Engineer: The target is a Holliday junction resolvase, or possibly one domain of it: MNEYEFPNELEVDVERPAKEFAKKRGWFVVKLMRCDIDSMPDDLFHRRGVTMYIEFKRPGEQPSKKQRSRHRELRAHGIPVHVCDNLDTAYDLLA

The starting design is a 94-residue minibinder: MSPRLVEVGEAELAEARRMIEEGFRREDYALYKRGVELVKRVFEEQGLLQPHVRVNLESKIRQADRGIATEHSFDYLKRLIEAAREVLAARRAQ

Structure prediction before any mutation:
């Protein structure tokens, strides 16, 4: 019997398409390659006086305890931090 | 299998492909969206709709509503349409 399965869109890579979209929408995108402080979100977005971090995750993946603690610390200093595990959310943030 | 049903499916897929291609290249998200919706309708009408296909198509429709049509999604839609054309062609040959 035929077990045909149509192509599935494997969108496990959220970060790269989101950054490409951000650049098209006027964001200045910076990836932090090295930090003295561990667990920093590594993608930084600037546009028209708005600055935010996005922690990209694979679909369904949660930030670690250390990452959550760092996010809370950044937010306590008035810095927006978002966790994003899908392209629809990324597109909403970066529209 | 009704030859008329298969022929309609093939014609609608060709139209959907044209709409998606034109919509993508011209950044006409309404046209792109209508094309994706037509793909979904063809899959429903032809009895081809699988759960993951529905999820993927609905995602592209939501993205189009937000003015988003990426090359990744466009490539996926082309692969999906071609696969459906091959299935329908096989049905026609029976």

Where does it sit?

Analyst: It covers the target's loop from Tyr4 to Glu11, gathering hydrophobic side chains around Phe6, and reaches a helical patch bearing target Phe21, Asp88, Tyr91 and Asp92. All structures and effects here are predictions; none comes from measurement. Each mutant is built on the best design so far, the reference, and compared with it.

Engineer: What about Glu27Asp? This binder loop residue has no lasting target contact.

Analyst: It is predicted to be neutral, though the mutant cannot be placed reliably. The starting design remains the reference.

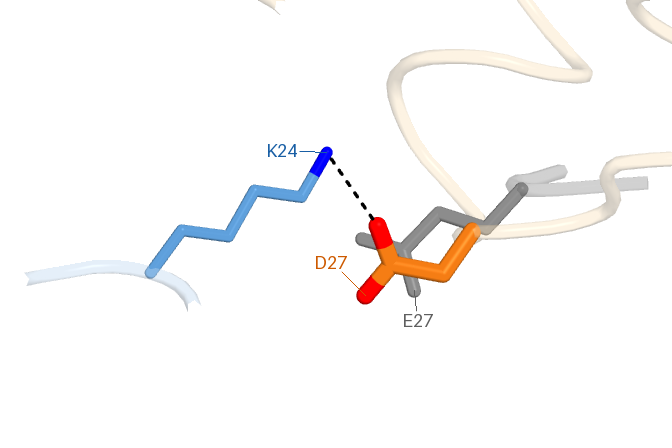
Glu27Asp near target Lys24, with the old side chain gray, the new one orange and target residues blue. The close-ups each come from a single predicted structure, whose polar contacts are dashed; only those that persist from model to model count as bonds in the text.

Engineer: And Pro3Arg, in helix 1, where the proline also lacks a steady partner?

Analyst: Predicted binding is essentially unchanged. The arginine finds no partner either, and is not kept.

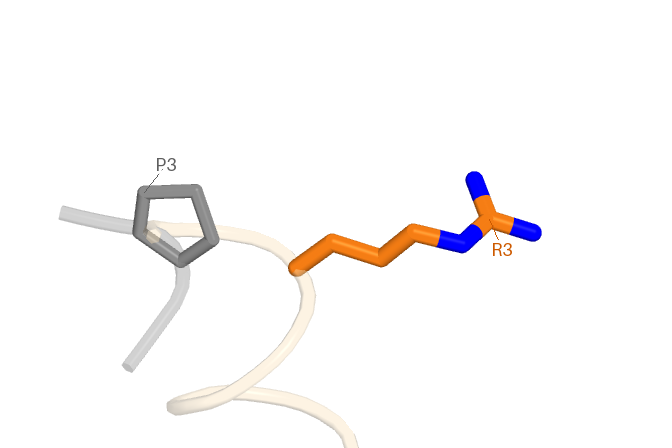
Pro3Arg, with no target residue near enough to draw.

Engineer: Val53Trp/Ala84Lys? Val53 in helix 3 rests against target Phe6, which Ala84 in helix 4 grazes.

Analyst: The modelled interaction gets weaker, and no dependable pose emerges. Larger side chains may crowd Phe6, but neither mutation can be blamed alone.

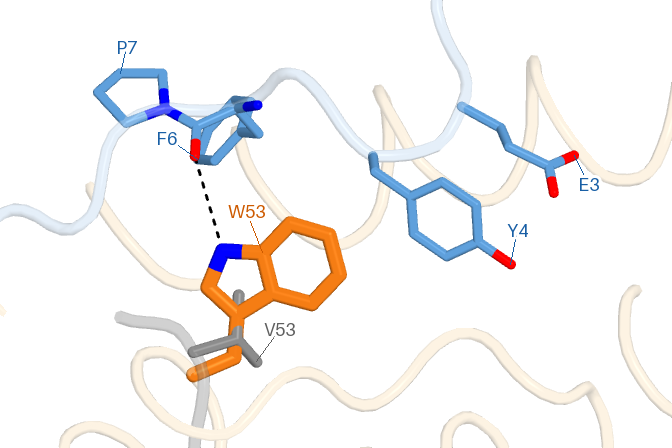
Val53Trp with target Glu3, Tyr4, Phe6 and Pro7.

Engineer: How does Thr70Val/Leu80Lys fare? Loop residue Thr70 touches target Tyr91, and Leu80 in helix 4 touches target Phe6.

Analyst: The pair is predicted to be deleterious, with the binder's placement uncertain. Burying a charge beside Phe6 is a plausible cost, although losing the threonine hydroxyl could also matter.

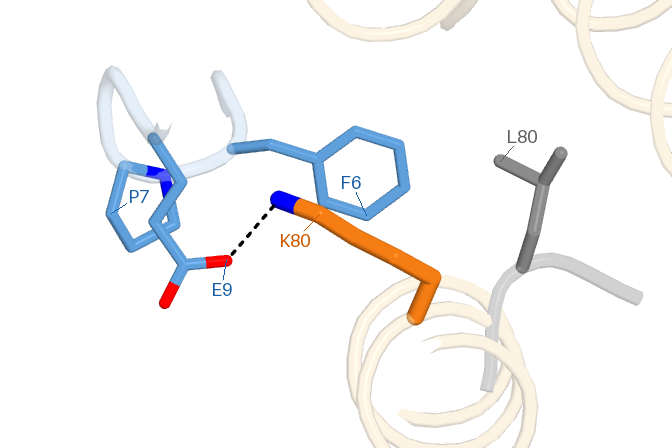
Leu80Lys with target Phe6, Pro7 and Glu9.

Engineer: Take Phe24Tyr/Asn56Gln/Gln63His. Phe24 in helix 1 has no regular contact. In helix 3, Asn56 hydrogen-bonds to target Asn8 and Gln63 lies against target Tyr91.

Analyst: This is predicted to strengthen binding and becomes the reference. Tyr24 stays unengaged. Gln56 keeps the Asn8 bond and adds a bond to the target's Glu9 backbone, while His63 meets target Leu87 and Tyr91 and hydrogen-bonds to Asp88. Binder Thr70 gains contact with target Pro17, but binder Lys60 loses its salt bridge to Glu9, and binder Tyr76 leaves Asn8 and Glu9. The added bonds may outweigh those losses, though the mutations' shares are unresolved.

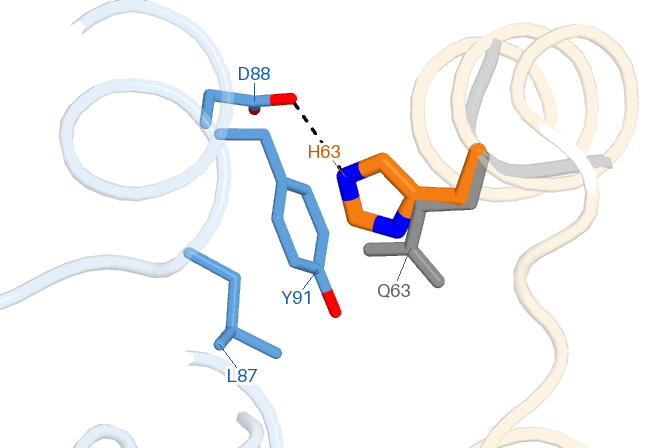
Gln63His with target Leu87, Asp88 and Tyr91, the old binder laid onto the new pose.

Engineer: Arg66Glu/His72Asn? Arg66 in helix 3 forms a salt bridge with target Asp92. His72 in helix 4 bonds to the target's Leu10 backbone and lies against Leu10 and Glu11.

Analyst: The modelled interaction gets far weaker, with no trustworthy pose. Glutamate probably repels Asp92, and the shorter asparagine may fail to replace the histidine's contacts.

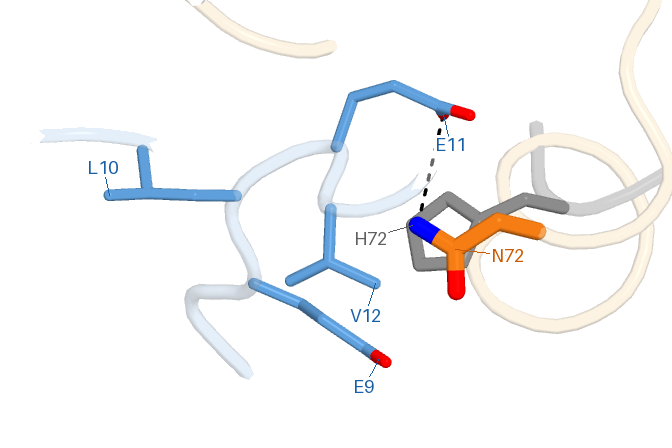
His72Asn with target Glu9, Leu10, Glu11 and Val12.

Engineer: What of Gln56Trp, replacing the amide that bonds to target Asn8 and the Glu9 backbone?

Analyst: It is predicted to weaken binding. The new contacts are uncertain, but a bulky indole seems unlikely to reproduce the bonds of an amide, which can both donate and accept.

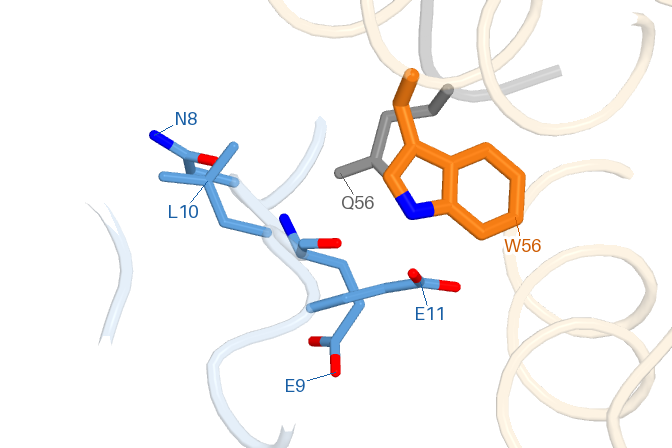
Gln56Trp with target Asn8, Glu9, Leu10 and Glu11.

Engineer: Ser59Asn/Arg62Pro, both in helix 3? Ser59 brushes target Asp88, and Arg62 forms a salt bridge with it.

Analyst: Together they are predicted to be deleterious. Neither new residue holds a target contact. The lost bridge may be responsible, and proline could also distort the helix.

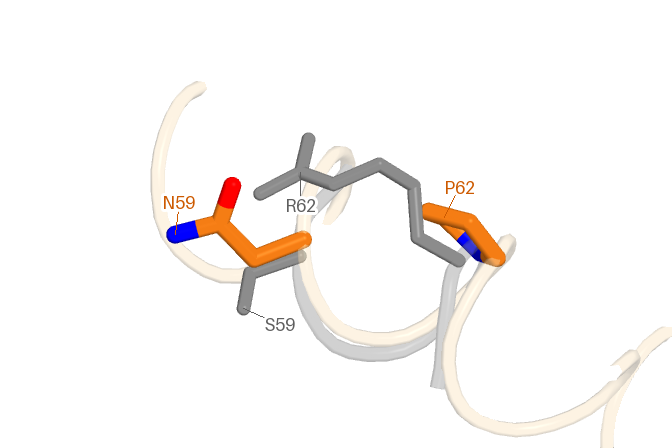
Ser59Asn/Arg62Pro, the old binder laid onto the new pose, with no target residue near enough to draw.

Engineer: And Arg66Asp alone, changing the partner of target Asp92?

Analyst: Modelled binding weakens. Asp66 pairs with target Arg25 instead, which apparently does not make up for losing the original bridge and bringing an acid near the target's aspartates.

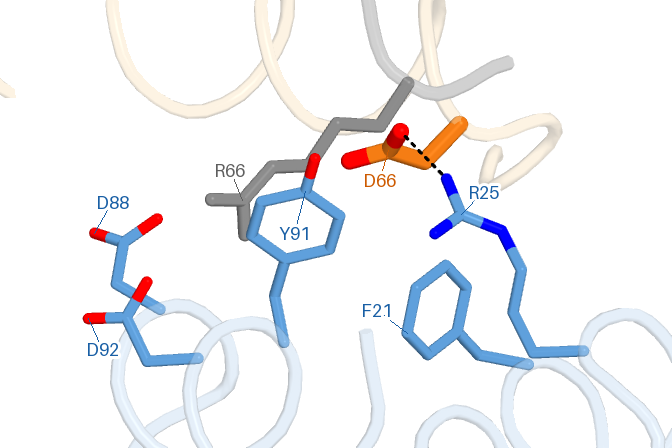
Arg66Asp with target Phe21, Arg25, Asp88, Tyr91 and Asp92.

Engineer: Consider Ile68Val/Arg79Glu/Ala84Gln. Loop residue Ile68 sits against target Phe21 and Tyr91, Arg79 in helix 4 forms a salt bridge with target Glu9, and Ala84 skims target Phe6.

Analyst: This mutant is predicted to be strongly deleterious and has no reliable placement. Reduced aromatic packing, repulsion from Glu9 and crowding at Phe6 could each contribute.

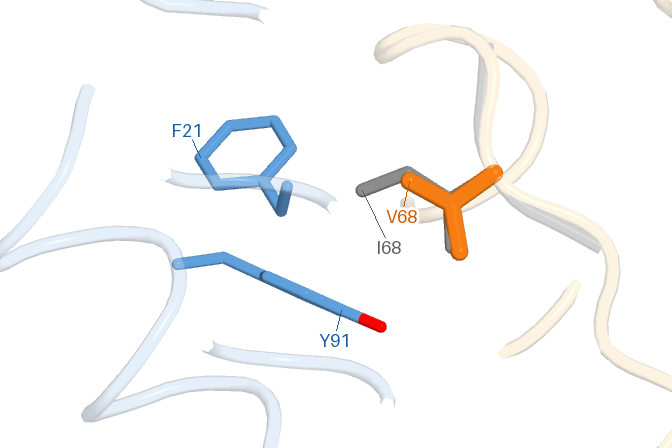
Ile68Val with target Phe21 and Tyr91, the mutant laid onto the earlier design's pose.

Engineer: What does His72Met do? The histidine contacts target Leu10 and Glu11 and bonds to the Leu10 backbone.

Analyst: The modelled interaction gets weaker. Met72 only grazes target Glu9, Asp13 and Arg16, although binder Tyr76 and Ala83 gain contact with target Glu9 and Pro7, respectively. Losing the backbone bond and close packing is the likely cost.

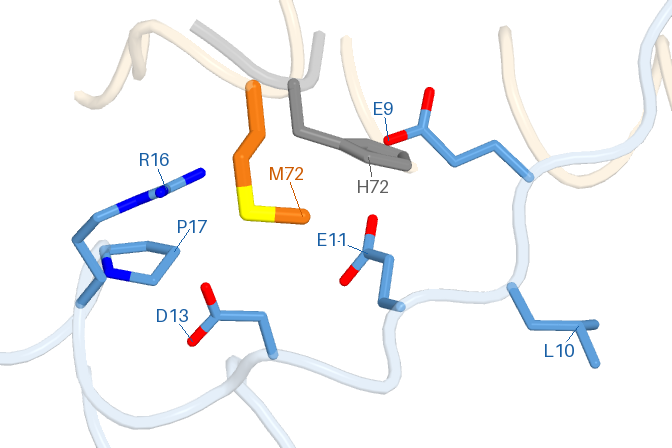
His72Met with target Glu9, Leu10, Glu11, Asp13, Arg16 and Pro17.

Engineer: His63Gln restores the starting residue, where histidine touches target Leu87 and Tyr91 and bonds to Asp88. What happens?

Analyst: The reversal is predicted to be neutral, so the reference retains His63. Glutamine keeps only the Tyr91 contact. That suggests the earlier gain owed more to Asn56Gln or Phe24Tyr, with the contacts pointing toward Gln56.

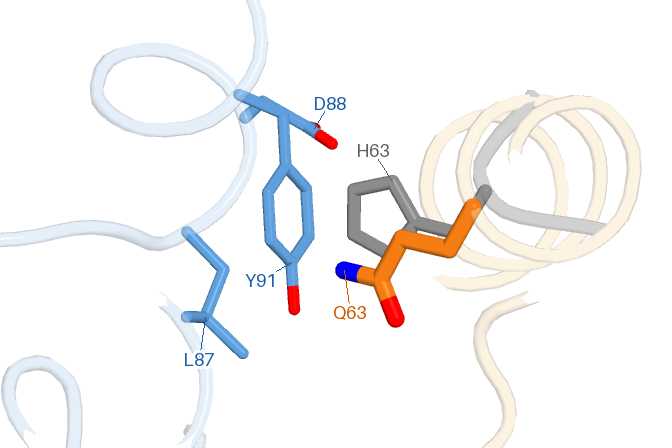
His63Gln with target Leu87, Asp88 and Tyr91.

Engineer: Val53Phe/Arg66Gln? The valine touches target Phe6, and the arginine pairs with target Asp92.

Analyst: It is predicted to weaken binding greatly, leaving the pose unsettled. Extra bulk beside Phe6 and a missing charge opposite Asp92 are both plausible causes, consistent with earlier mutants.

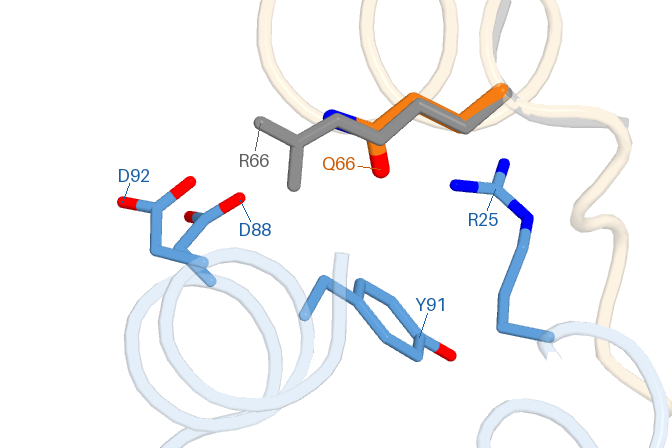
Arg66Gln with target Arg25, Asp88, Tyr91 and Asp92, the mutant laid onto the earlier design's pose.

Engineer: How about Leu48Gln, at a loop position resting on target Phe6?

Analyst: It is predicted to be beneficial and is carried forward. Gln48 still rests on Phe6, and binder Ala83 gains contact with target Pro7. Those small differences do not clearly explain the gain.

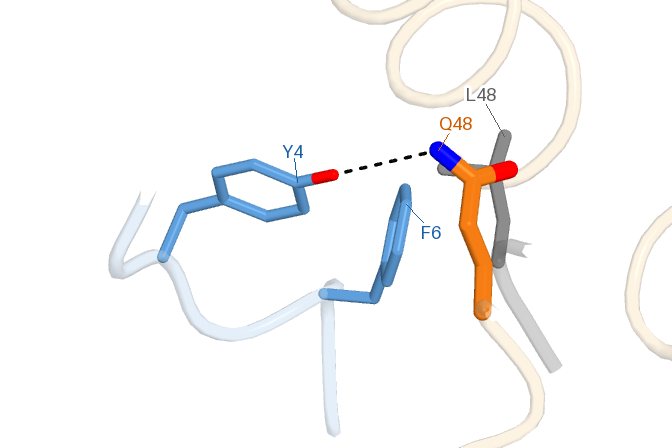
Leu48Gln with target Tyr4 and Phe6.

Engineer: Then Gln48Leu/Ala69Pro? Gln48 touches target Phe6, while Ala69, in the loop before helix 4, has no steady partner.

Analyst: The modelled interaction gets stronger, making this the reference. Leu48 meets Phe6, Pro69 stays unengaged, and the Ala83 contact with Pro7 disappears. The backbone of binder Ile68 now hydrogen-bonds to target Tyr91. Only Pro69 separates this design from the reference before Leu48Gln, so it accounts for the net gain, perhaps by stiffening the loop.

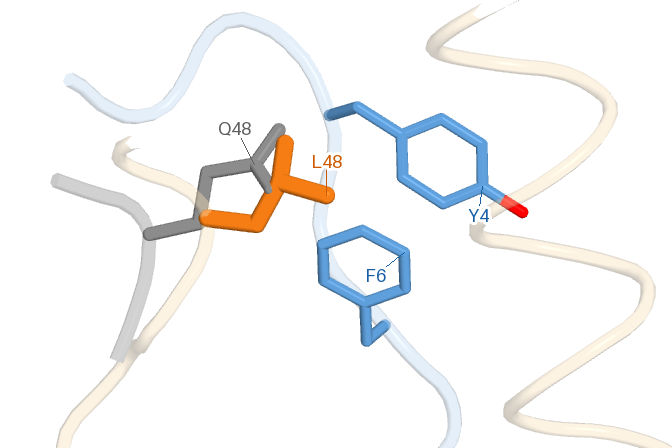
Gln48Leu with target Tyr4 and Phe6.

Engineer: Gln50Val? This loop glutamine bonds to the target backbone at Tyr4 and Phe6 and also lies against Phe6.

Analyst: It is predicted to be neutral, and Gln50 stays. Valine scarcely reaches Phe6, and binder His52 loses contact with target Glu5. The contacts do not explain why losing the bonds costs so little.

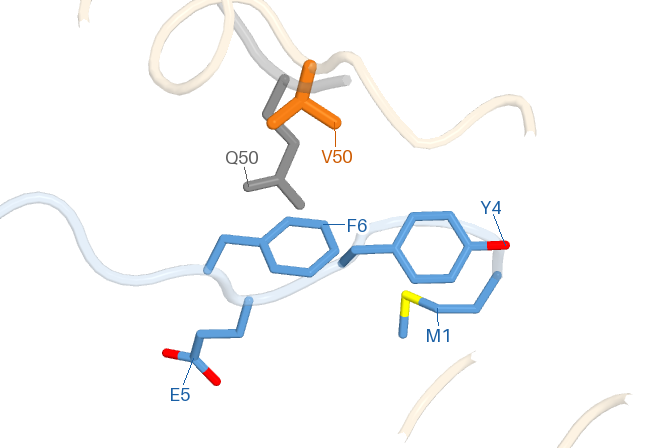
Gln50Val with target Met1, Tyr4, Glu5 and Phe6.

Engineer: And Glu71Arg, in helix 4, where the glutamate has no persistent contact?

Analyst: This mutation is predicted to strengthen binding and joins the reference. Arg71 has no persistent contact either. Longer-range attraction to the largely acidic site is a possible reason.

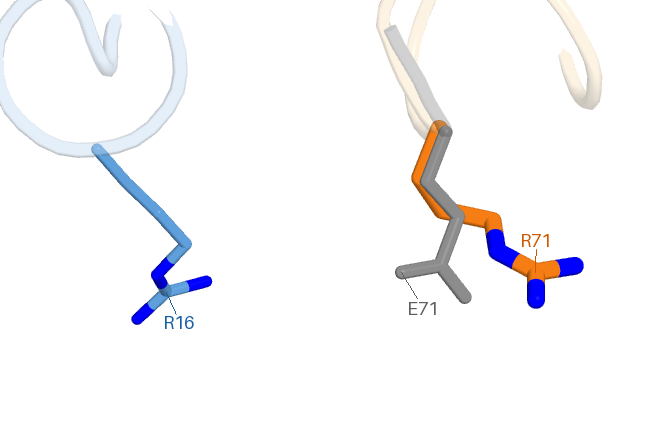
Glu71Arg with target Arg16.

Engineer: What about Leu48Met/Ile68Met/Tyr76Ile? Leu48 touches target Phe6. Ile68 contacts target Glu20, Phe21, Lys24 and Tyr91. Tyr76 in helix 4 lies on target Pro7 and bonds to its backbone.

Analyst: Predicted binding becomes far weaker. Met48 still meets Phe6. Met68 keeps its backbone bond to Tyr91 but packs against only Phe21 and Lys24, and Ile76 moves to target Glu9 and Glu11. Binder Gln56 switches its backbone partner from Glu9 to Pro7, binder His72 loses its Glu9 contact and Leu10 bond, and binder Arg66 gains a bridge to target Asp88. Removing the tyrosine may disturb the bonding along the target loop, but the methionines could share the blame.

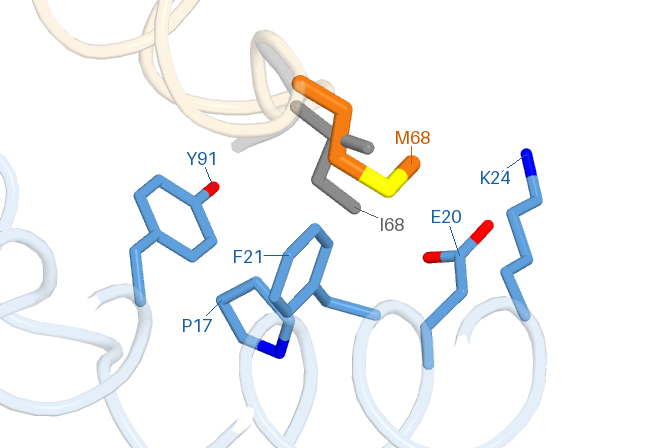
Ile68Met with target Pro17, Glu20, Phe21, Lys24 and Tyr91.

Engineer: Which design comes out best?

Analyst: The one carrying Phe24Tyr/Asn56Gln/Gln63His/Ala69Pro/Glu71Arg: MSPRLVEVGEAELAEARRMIEEGYRREDYALYKRGVELVKRVFEEQGLLQPHVRVQLESKIRHADRGIPTRHSFDYLKRLIEAAREVLAARRAQ

Its modelled interaction is far stronger than the starting design's, and its interface is confidently predicted.

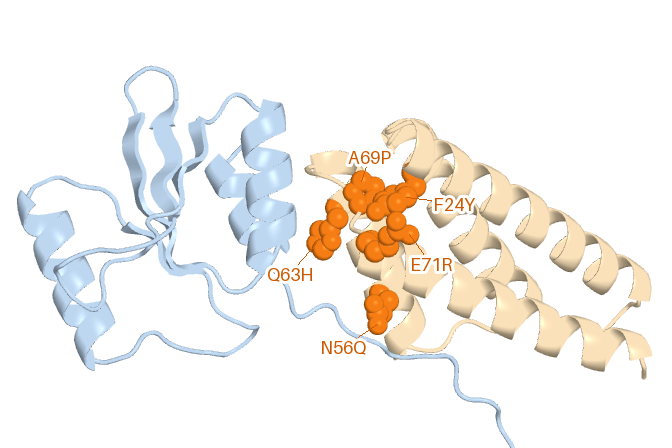
The final complex, target pale blue and binder pale orange, with side chains that differ from the start as orange spheres.

Engineer: So what does this target want from a binder?

Analyst: Around target Phe6, the predictions favor a mostly hydrophobic pocket of binder Phe43, Leu48, Val53, Leu80, Ala83 and Val87. Positions 48 and 50 allow some variation. Mutants with more bulk at 53 or 84, or lysine at 80, fare poorly, though each carries several mutations.

Along target Pro7 to Leu10, they favor side chains that hydrogen-bond to the backbone: binder Gln56, His72 and probably Tyr76. Single mutations argue against tryptophan at 56 and methionine at 72.

At the helical patch, they favor binder Ile68 against target Phe21 and Tyr91, with binder Arg62 and Arg66 facing target Asp88 and Asp92. They disfavor an acid at 66 and, less certainly, an acid at 79 or proline at 62. They also reward binder Pro69 and Arg71, so positions beside the interface deserve attention even without direct contacts.